Side-chain swaps in an antibody Fv modelled against a Toprim domain-containing protein

The target was a Toprim domain-containing protein from unclassified Theionarchaea.

Target sequence: MKENVLTLIESLKKEESAIILVEGQRDVVALRKLGINHDIKKISGKRVFDDLSFLKGKNVIILTDFDRNGRALFKRIRNELEVMGFSPNVYYWQQLKNATKGQIKGIEELSQFSE

Starting Fv, numbered sequentially along each chain: VH: QVQLVQSGAEVKKPGASVKVSCKASGYTFGPYYISWVRQAPGQGLEWMGVIGADGTARYAQKLQGRVTMTTDTSTSTAYMELRSLRSDDTAVYYCARNYQYGIDVWGQGTTVTVSS VL: DIQMTQSPSSLSASVGDRVTITCRASEDVKFFLSWYQQKPGKAPKLLIYAADNLETGVPSRFSGSGSGTDFTLTISSLQPEDFATYYCQQAFGYRTFGQGTKLEIK

Modelled complex:
Amino acid sequence: MKENVLTLIESLKKEESAIILVEGQRDVVALRKLGINHDIKKISGKRVFDDLSFLKGKNVIILTDFDRNGRALFKRIRNELEVMGFSPNVYYWQQLKNATKGQIKGIEELSQFSE
Amino acid sequence: QVQLVQSGAEVKKPGASVKVSCKASGYTFGPYYISWVRQAPGQGLEWMGVIGADGTARYAQKLQGRVTMTTDTSTSTAYMELRSLRSDDTAVYYCARNYQYGIDVWGQGTTVTVSS
Amino acid sequence: DIQMTQSPSSLSASVGDRVTITCRASEDVKFFLSWYQQKPGKAPKLLIYAADNLETGVPSRFSGSGSGTDFTLTISSLQPEDFATYYCQQAFGYRTFGQGTKLEIK
């Protein structure tokens, strides 16, 4: 599990022009502890965002939690972005969910792998 | 060497179906979407739809109900099936990789001819 | 569906000319507009994405501008290899191509 998670994190660091969409501030902190330096935007609940200009030209990556609510939010955010013409990168969410199955419920908990 | 390689040309009669394959190589299939675009002889490009590697698809309204797009992640292959073919479905059919806001890698095209 | 109208539908120009092709959307598409080049018998090639971003490997003589409903592709100094058909595509919601602009040698 740990080796697979760290491999995915190293691959994520190498993504070009990335912006990561997360649920909250604790997720931001966890990703920073893992050495992720990409732009990170918090999802503000009901709508993805009021202004899409910050996404222009970016590789949009969705990282919501892996529990029931996080999976529902992932599906909704992906759909909203696709309708608006984005092709959001869903790979890291899917792979991290699979690599951590049953042991991690959310992005915040990934910081446990940072040393 | 990102490549999309499509299945070969097809000749069909009206009312039949056609299924075109699109095999991806040289990149990780899962993060990317595949668009399908067709071009009738002497005409412009017509977007048909887009599918994510997980099978989530969106179709052009004109084709809704006649088109089905699928993926097989284990073979890195996308498929487009068009049913109830008409003579005005004669076209070159392209698969293409969606990158951010555009279509950055195109397959070689598959010619489908619908004639009685 | 959002309709995309290109102008002109065809044009003749000489090597070295500055060429401008416009694309008008029937509804506001924000910055979700891309430009493609297609040569006979070939698949299209992406030139510009998100209205004004130059795709990697595309010569700097190509540029895009605009937002909302009015967009422009400009070739600052036309080269022999630039004679082709050009398409705009909106990607806001469902995707729609313009009808194309054929650029011919004068």

All structures and effects on binding were computed predictions, and none was measured.

1. The first design combined VL F31→I in CDR-L1 with VL F92→Y in CDR-L3. VL F31 had packed against target L52 and K56, while VL F92 grazed target V83 and M84. By the score, the design was far inferior to the starting Fv. No reliable pose emerged. Losing the ring at VL 31 may have mattered, but the swaps were not separated.

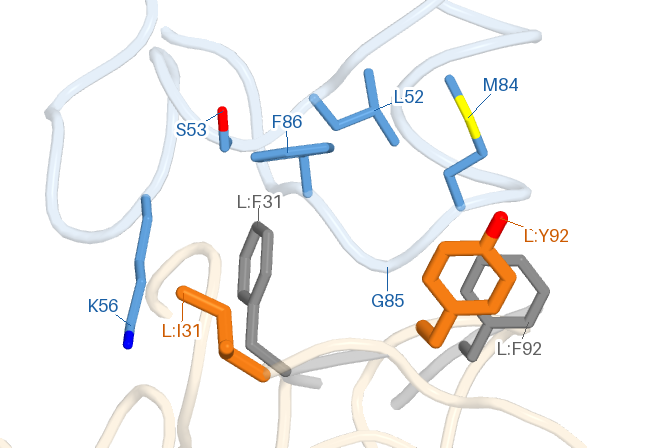
VL F31→I and F92→Y laid onto the earlier pose near target L52, K56 and M84, with old side chains gray, new ones orange and target residues blue. Each close-up shows one of several predicted models, with close polar atoms joined by dashes; the discussion ignores those that don't recur across predictions.

2. VH G30→A added a methyl group at a CDR-H1 position with no steady target contact. It scored as inferior to the incumbent, still the starting Fv. The alanine only brushed target Y91, while VH Y33 lost its hydrogen bond to the target P88 backbone, possibly through a small shift of the loop.

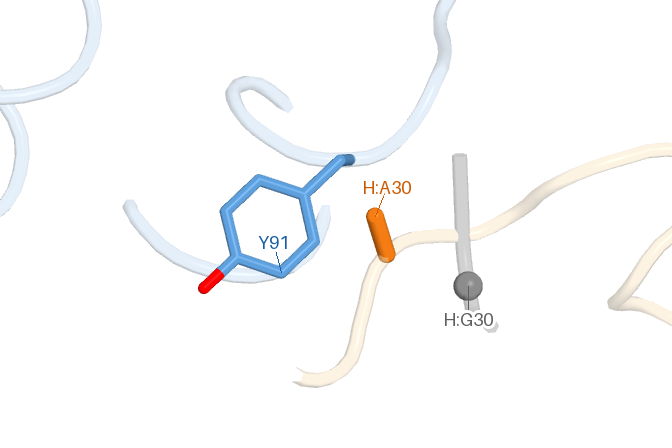
VH G30→A beside target Y91.

3. VH Y33→N replaced a CDR-H1 tyrosine that hydrogen-bonded to target R78, E82 and the P88 backbone and packed against E82, S87 and P88. The result was far inferior, and the complex could not be modelled with confidence. Asparagine probably lacked the reach and flat surface to span these residues.

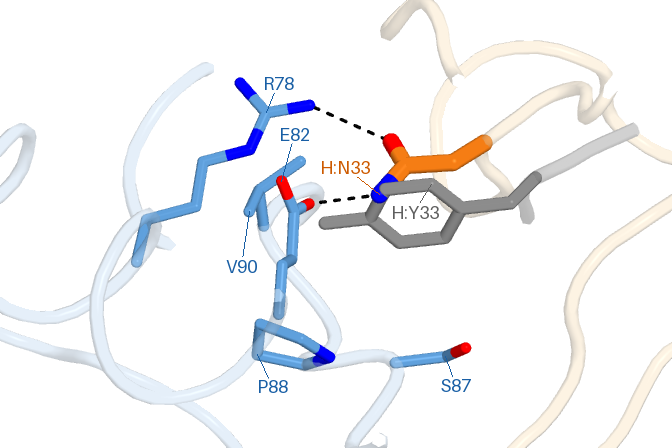
VH Y33→N with target R78, E82, S87 and P88.

4. VL F32→Y added a hydroxyl to a CDR-L1 ring lying against target L52, M84, G85 and F86. The score placed it far below the incumbent. No dependable pose was found, suggesting that this largely nonpolar patch accommodated the hydroxyl poorly in the starting arrangement.

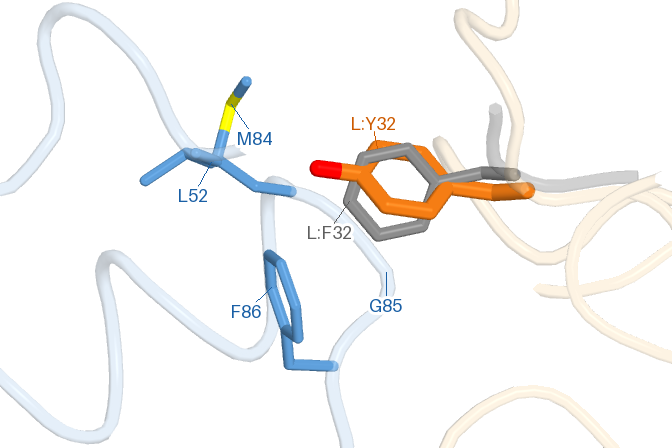
VL F32→Y with target L52, M84, G85 and F86.

5. VH P31→K replaced a CDR-H1 proline that rested on target Y91. This design was superior by the score and became the incumbent. The lysine formed a salt bridge with target E15, hydrogen-bonded to Y92 and packed along N89, Y91 and Y92. Its long chain apparently preserved the packing while carrying a positive charge to the glutamate.

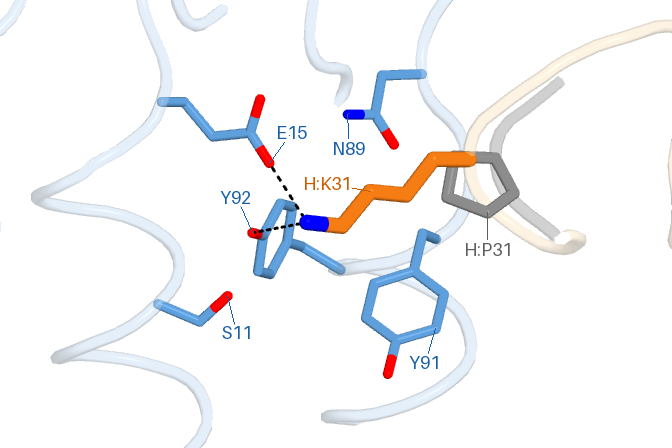
VH P31→K with target E15, N89, Y91 and Y92.

6. Next came VH T28→I, T56→N and Y99→H, one in each heavy-chain CDR. VH T28 had packed on target Y91, VH T56 had hydrogen-bonded to target R78, and VH Y99 had no steady partner. The combination proved superior and was kept. VH I28 stayed on target Y91, VH N56 lay against target R78 and hydrogen-bonded to E82, and VH H99 skimmed target S87. Nearby, VH Q100 gained hydrogen bonds to target N59 and the S87 backbone. The added polar contacts may have helped, though no single swap could be credited.

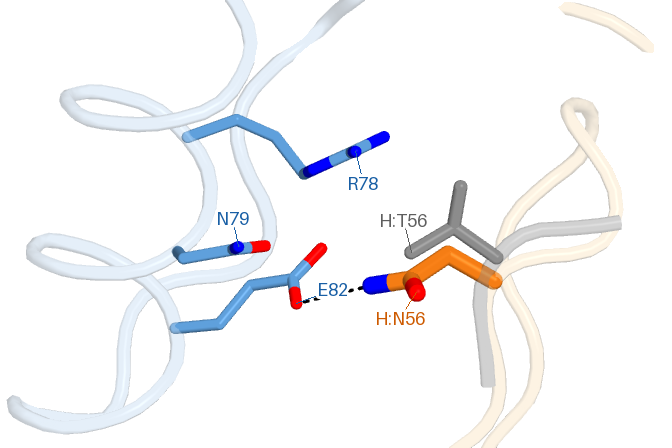
VH T56→N with target R78, N79 and E82.

7. VH G52→S in CDR-H2 was paired with VH N98→Q in CDR-H3. The glycine had made no lasting contact, and the asparagine had hydrogen-bonded to target S87. Superior by the score, the pair was carried forward. VH Q98 kept that bond, VH S52 added one to target R78, and VH D54 regained one to target Q94. A small hydroxyl plausibly suited the arginine, but its effect was not isolated.

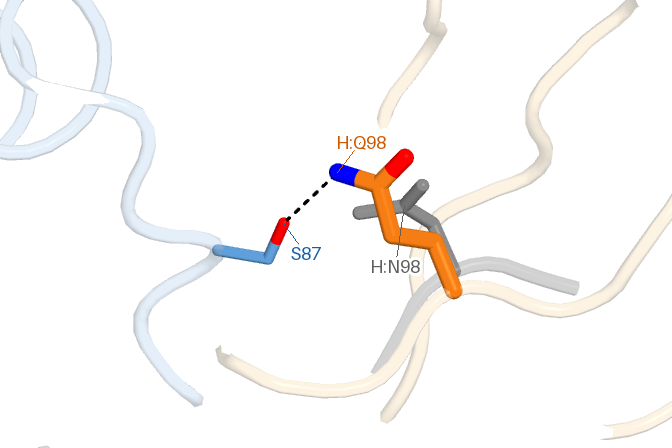
VH N98→Q beside target S87.

8. VH A57→T in CDR-H2 and VH G102→Y and I103→M in CDR-H3 changed residues with no steady hold on the target. The design ranked as superior and became the incumbent. The new residues made no steady contact either, but their neighbours rearranged. VH H99 packed on target N59, and VH Q100 bonded to the target backbone at K58 and S87. VH Q98 lost a bond to target S87, and VH Y101 left target L55 and K56. The benefit was probably indirect, through the shape of CDR-H3.

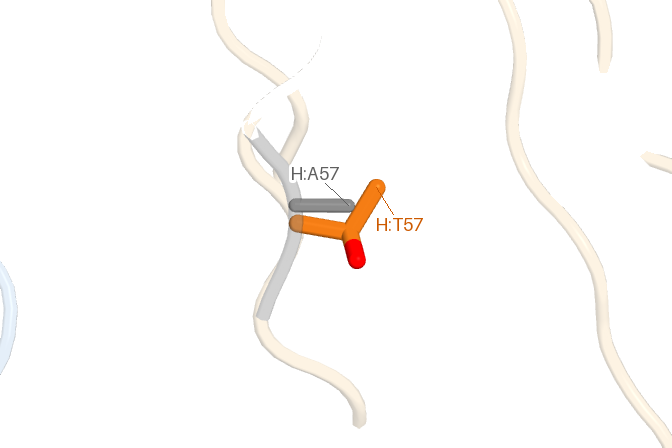
VH A57→T, with no target residue close enough to be drawn.

9. VH I28→V and S52→T altered the residues that packed on target Y91 and hydrogen-bonded to target R78, respectively. The pair was inferior by the score. Both contacts survived, but VH N56 lost its bond to target E82. The added methyl may have disturbed CDR-H2, or valine may have covered the tyrosine less well.

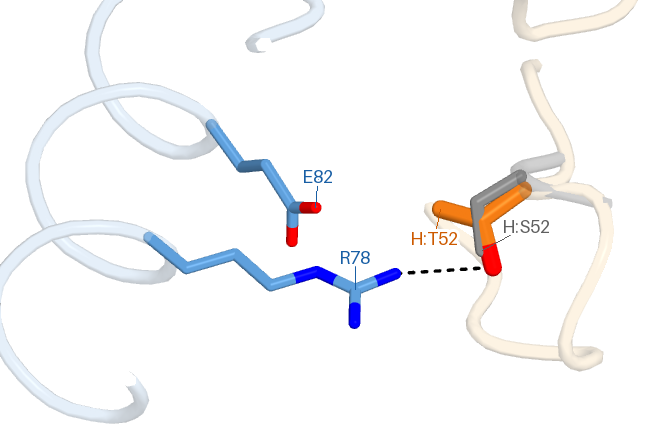
VH S52→T with target R78 and E82.

10. This design carried VH I28→R, VH Y33→I and VL F92→D. VH I28 had lain on target Y91, VH Y33 had spanned target R78, E82, S87 and P88, and VL F92 had lightly touched target L52 and M84. It was far inferior and yielded no trustworthy pose. Loss of the tyrosine was a likely cause, as in design 3, although two charges had also arrived beside nonpolar surfaces.

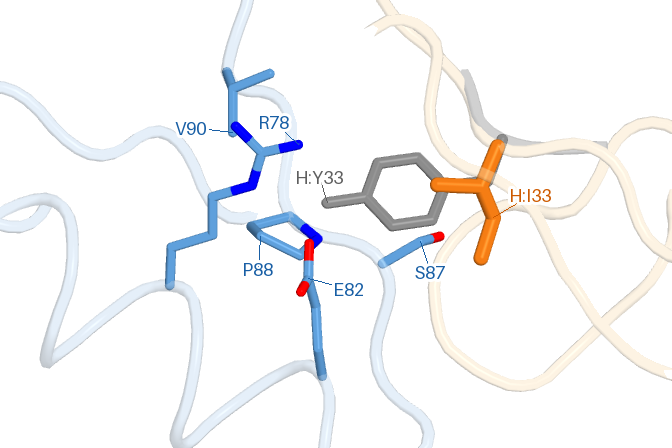
VH Y33→I laid onto the earlier pose near target R78, E82, S87 and P88.

11. VH Y33→Q and VL F32→D removed two rings, the first reaching from target R78 to P88 and the second now packing on target L52. By the score, the result was far inferior. The glutamine engaged only target S87, the aspartate found no steady partner, and VH Q100 lost bonds to the target backbone. Neither polar side chain appeared able to replace an aromatic surface.

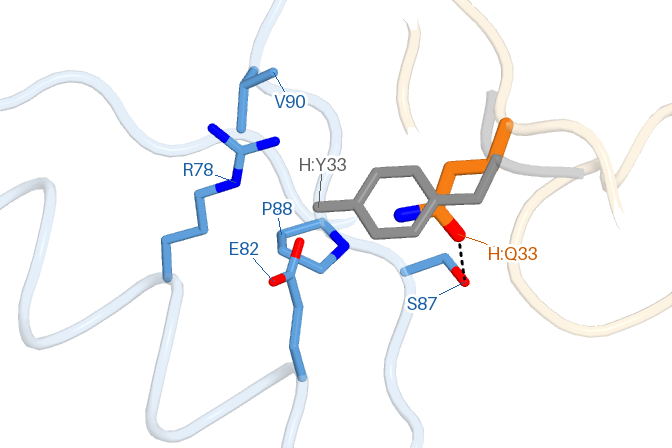
VH Y33→Q with target R78, E82, S87 and P88.

12. VH D54→N and N56→D moved a negative charge along CDR-H2. VH D54 had formed a salt bridge with target R78 and a hydrogen bond with Q94, while VH N56 had bonded to target E82. The exchange scored as far inferior. VH N54 made only glancing contacts, and VH S52 lost its bond to target R78. VH D56 took over the salt bridge but sat close to target E82, where like charges probably repelled.

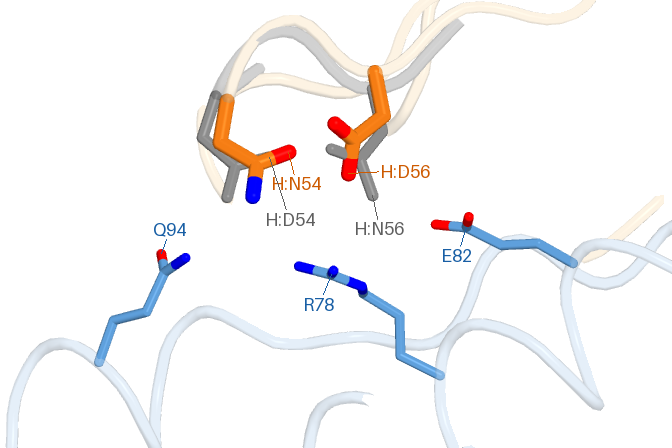
VH D54→N and N56→D with target R78, E82 and Q94.

13. VH I28→V, Y33→R and Y101→A changed the residues facing target Y91, the target R78–P88 stretch and target F86, respectively. This design was far inferior to the incumbent. The valine kept its packing, but the alanine scarcely reached the target. The arginine formed a salt bridge with target E82 while approaching the positive R78. Repulsion and the loss of two rings could each have contributed.

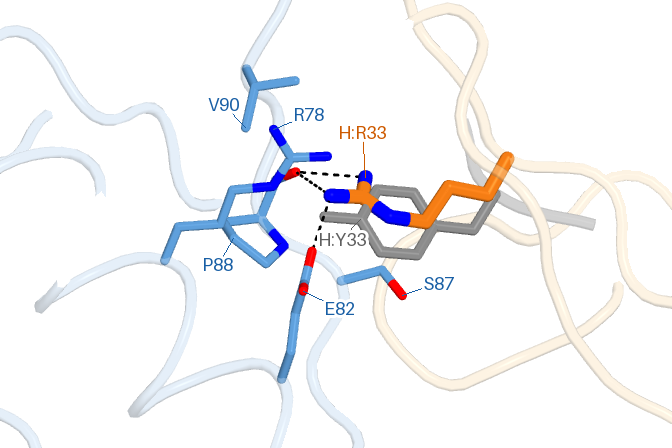
VH Y33→R with target R78, E82, S87 and P88.

14. VH G30→A was tried again, with the glycine now grazing target V90 and Y91. The score was essentially unchanged, and the incumbent stayed. Alanine made the same faint contacts. The penalty in design 2 thus seemed to depend on the surrounding residues.

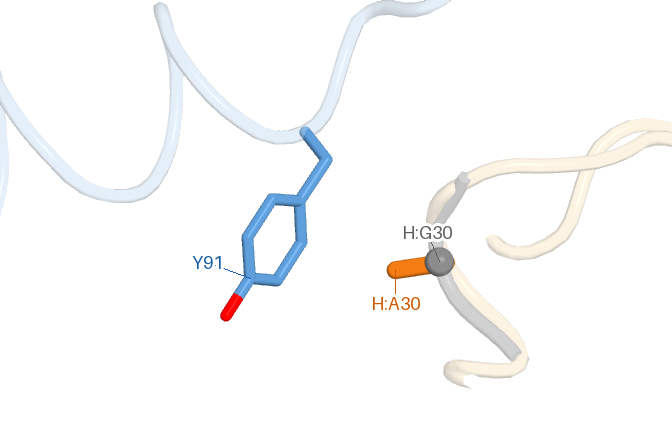
VH G30→A beside target Y91.

15. VL F32→Y, F92→L and G93→V were made together. VL F32 had packed on target L52, VL F92 had brushed target L52 and M84, and VL G93 had formed a backbone-to-backbone hydrogen bond with target M84. The outcome was inferior by the score. Unlike in design 4, the tyrosine found a place, against target L52 and F86, while the leucine touched only lightly. VL V93 lost the backbone bond, perhaps because it could not adopt glycine's conformation, and two VL bonds to target K56 also disappeared.

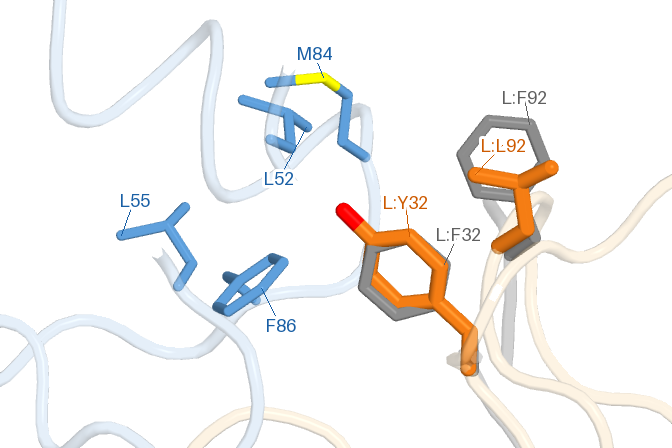
VL F32→Y and F92→L with target L52, M84 and F86.

16. VL D52→N and N53→R in CDR-L2 accompanied VL F92→N. The first two residues had held target K56 by a salt bridge and a hydrogen bond, and the third had grazed target L52 and M84. The design scored about level with the incumbent, which was retained. Both asparagines made faint contacts, and the arginine packed on target K56 and G57. That packing may have offset the lost bonds, or those bonds may have contributed little.

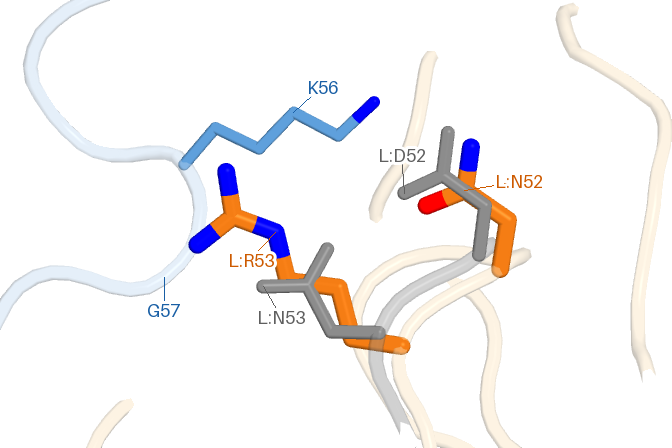
VL D52→N and N53→R with target K56 and G57.

17. VH H99→N replaced a histidine that packed on target N59. It was neither superior nor inferior and was not adopted. The asparagine merely skimmed target S87, where VH Q98 gained packing, so the histidine's contact appeared dispensable.

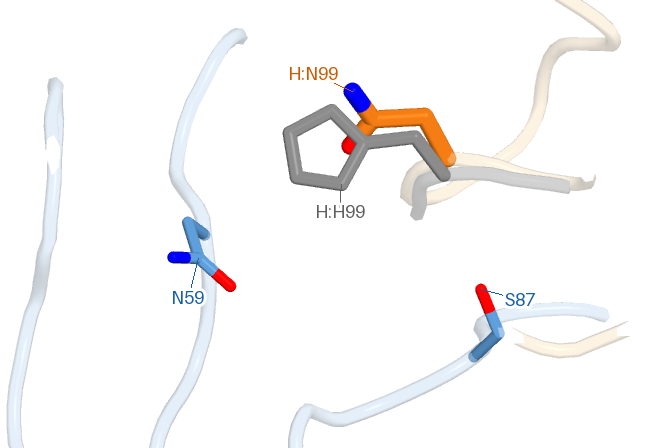
VH H99→N with target N59 and S87.

18. VH R58→A, VH Y101→F and VL N53→D were combined. VH R58 had packed on target V83 and bonded to its backbone, VH Y101 had rested on target F86, and VL N53 had hydrogen-bonded to target K56. The score showed no clear change, leaving the incumbent in place. The alanine lost contact, the phenylalanine kept its packing, and the aspartate formed a salt bridge with target K56. These effects may have been small or may have cancelled.

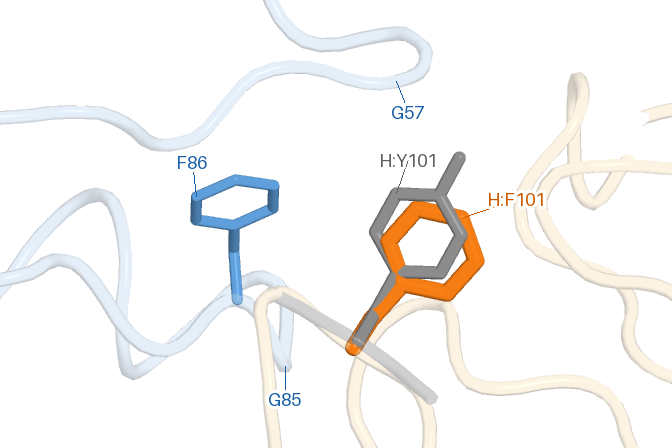
VH Y101→F with target G57, G85 and F86.

Design 8 was the best overall, far superior to the starting Fv by the score and with a confidently predicted interface. It carried VH T28→I, P31→K, G52→S, T56→N, A57→T, N98→Q, Y99→H, G102→Y and I103→M, with VL unchanged.

Final sequence: VH: QVQLVQSGAEVKKPGASVKVSCKASGYIFGKYYISWVRQAPGQGLEWMGVISADGNTRYAQKLQGRVTMTTDTSTSTAYMELRSLRSDDTAVYYCARQHQYYMDVWGQGTTVTVSS VL: DIQMTQSPSSLSASVGDRVTITCRASEDVKFFLSWYQQKPGKAPKLLIYAADNLETGVPSRFSGSGSGTDFTLTISSLQPEDFATYYCQQAFGYRTFGQGTKLEIK

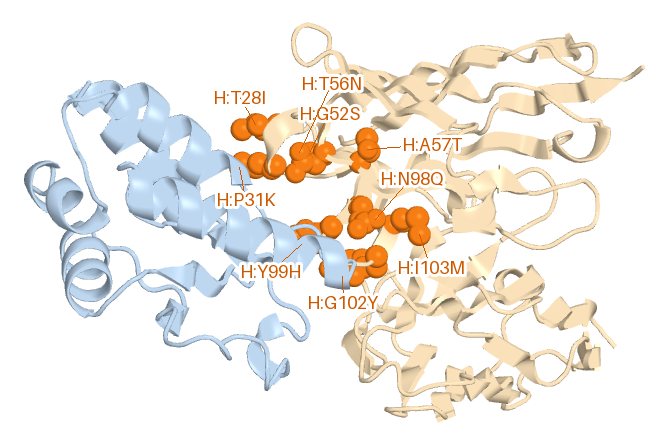
The final complex, with the target pale blue, the Fv pale orange and side chains differing from the start as orange spheres.

The predictions favored tyrosine at VH 33, spanning target R78, E82, S87 and P88; every design lacking it was far inferior. They also favored lysine at VH 31, reaching past target Y91 and Y92 to E15, the only gain traced to a single swap. Around the opposite charges of target R78 and E82, the preferred set was serine at VH 52, aspartate at VH 54 and neutral asparagine at VH 56. Designs that put a like charge beside either target residue fared badly.

With less direct evidence, the predictions supported isoleucine at VH 28 on target Y91, glutamine at VH 100 along the target backbone, and an aromatic ring at VH 101 on target F86. In VL, they favored keeping phenylalanines at 31 and 32 against target L52 and glycine at 93 beside target M84, and avoiding smaller or more polar replacements for those rings. VH 58, VH 99 and VL 52, 53 and 92 appeared more tolerant of change.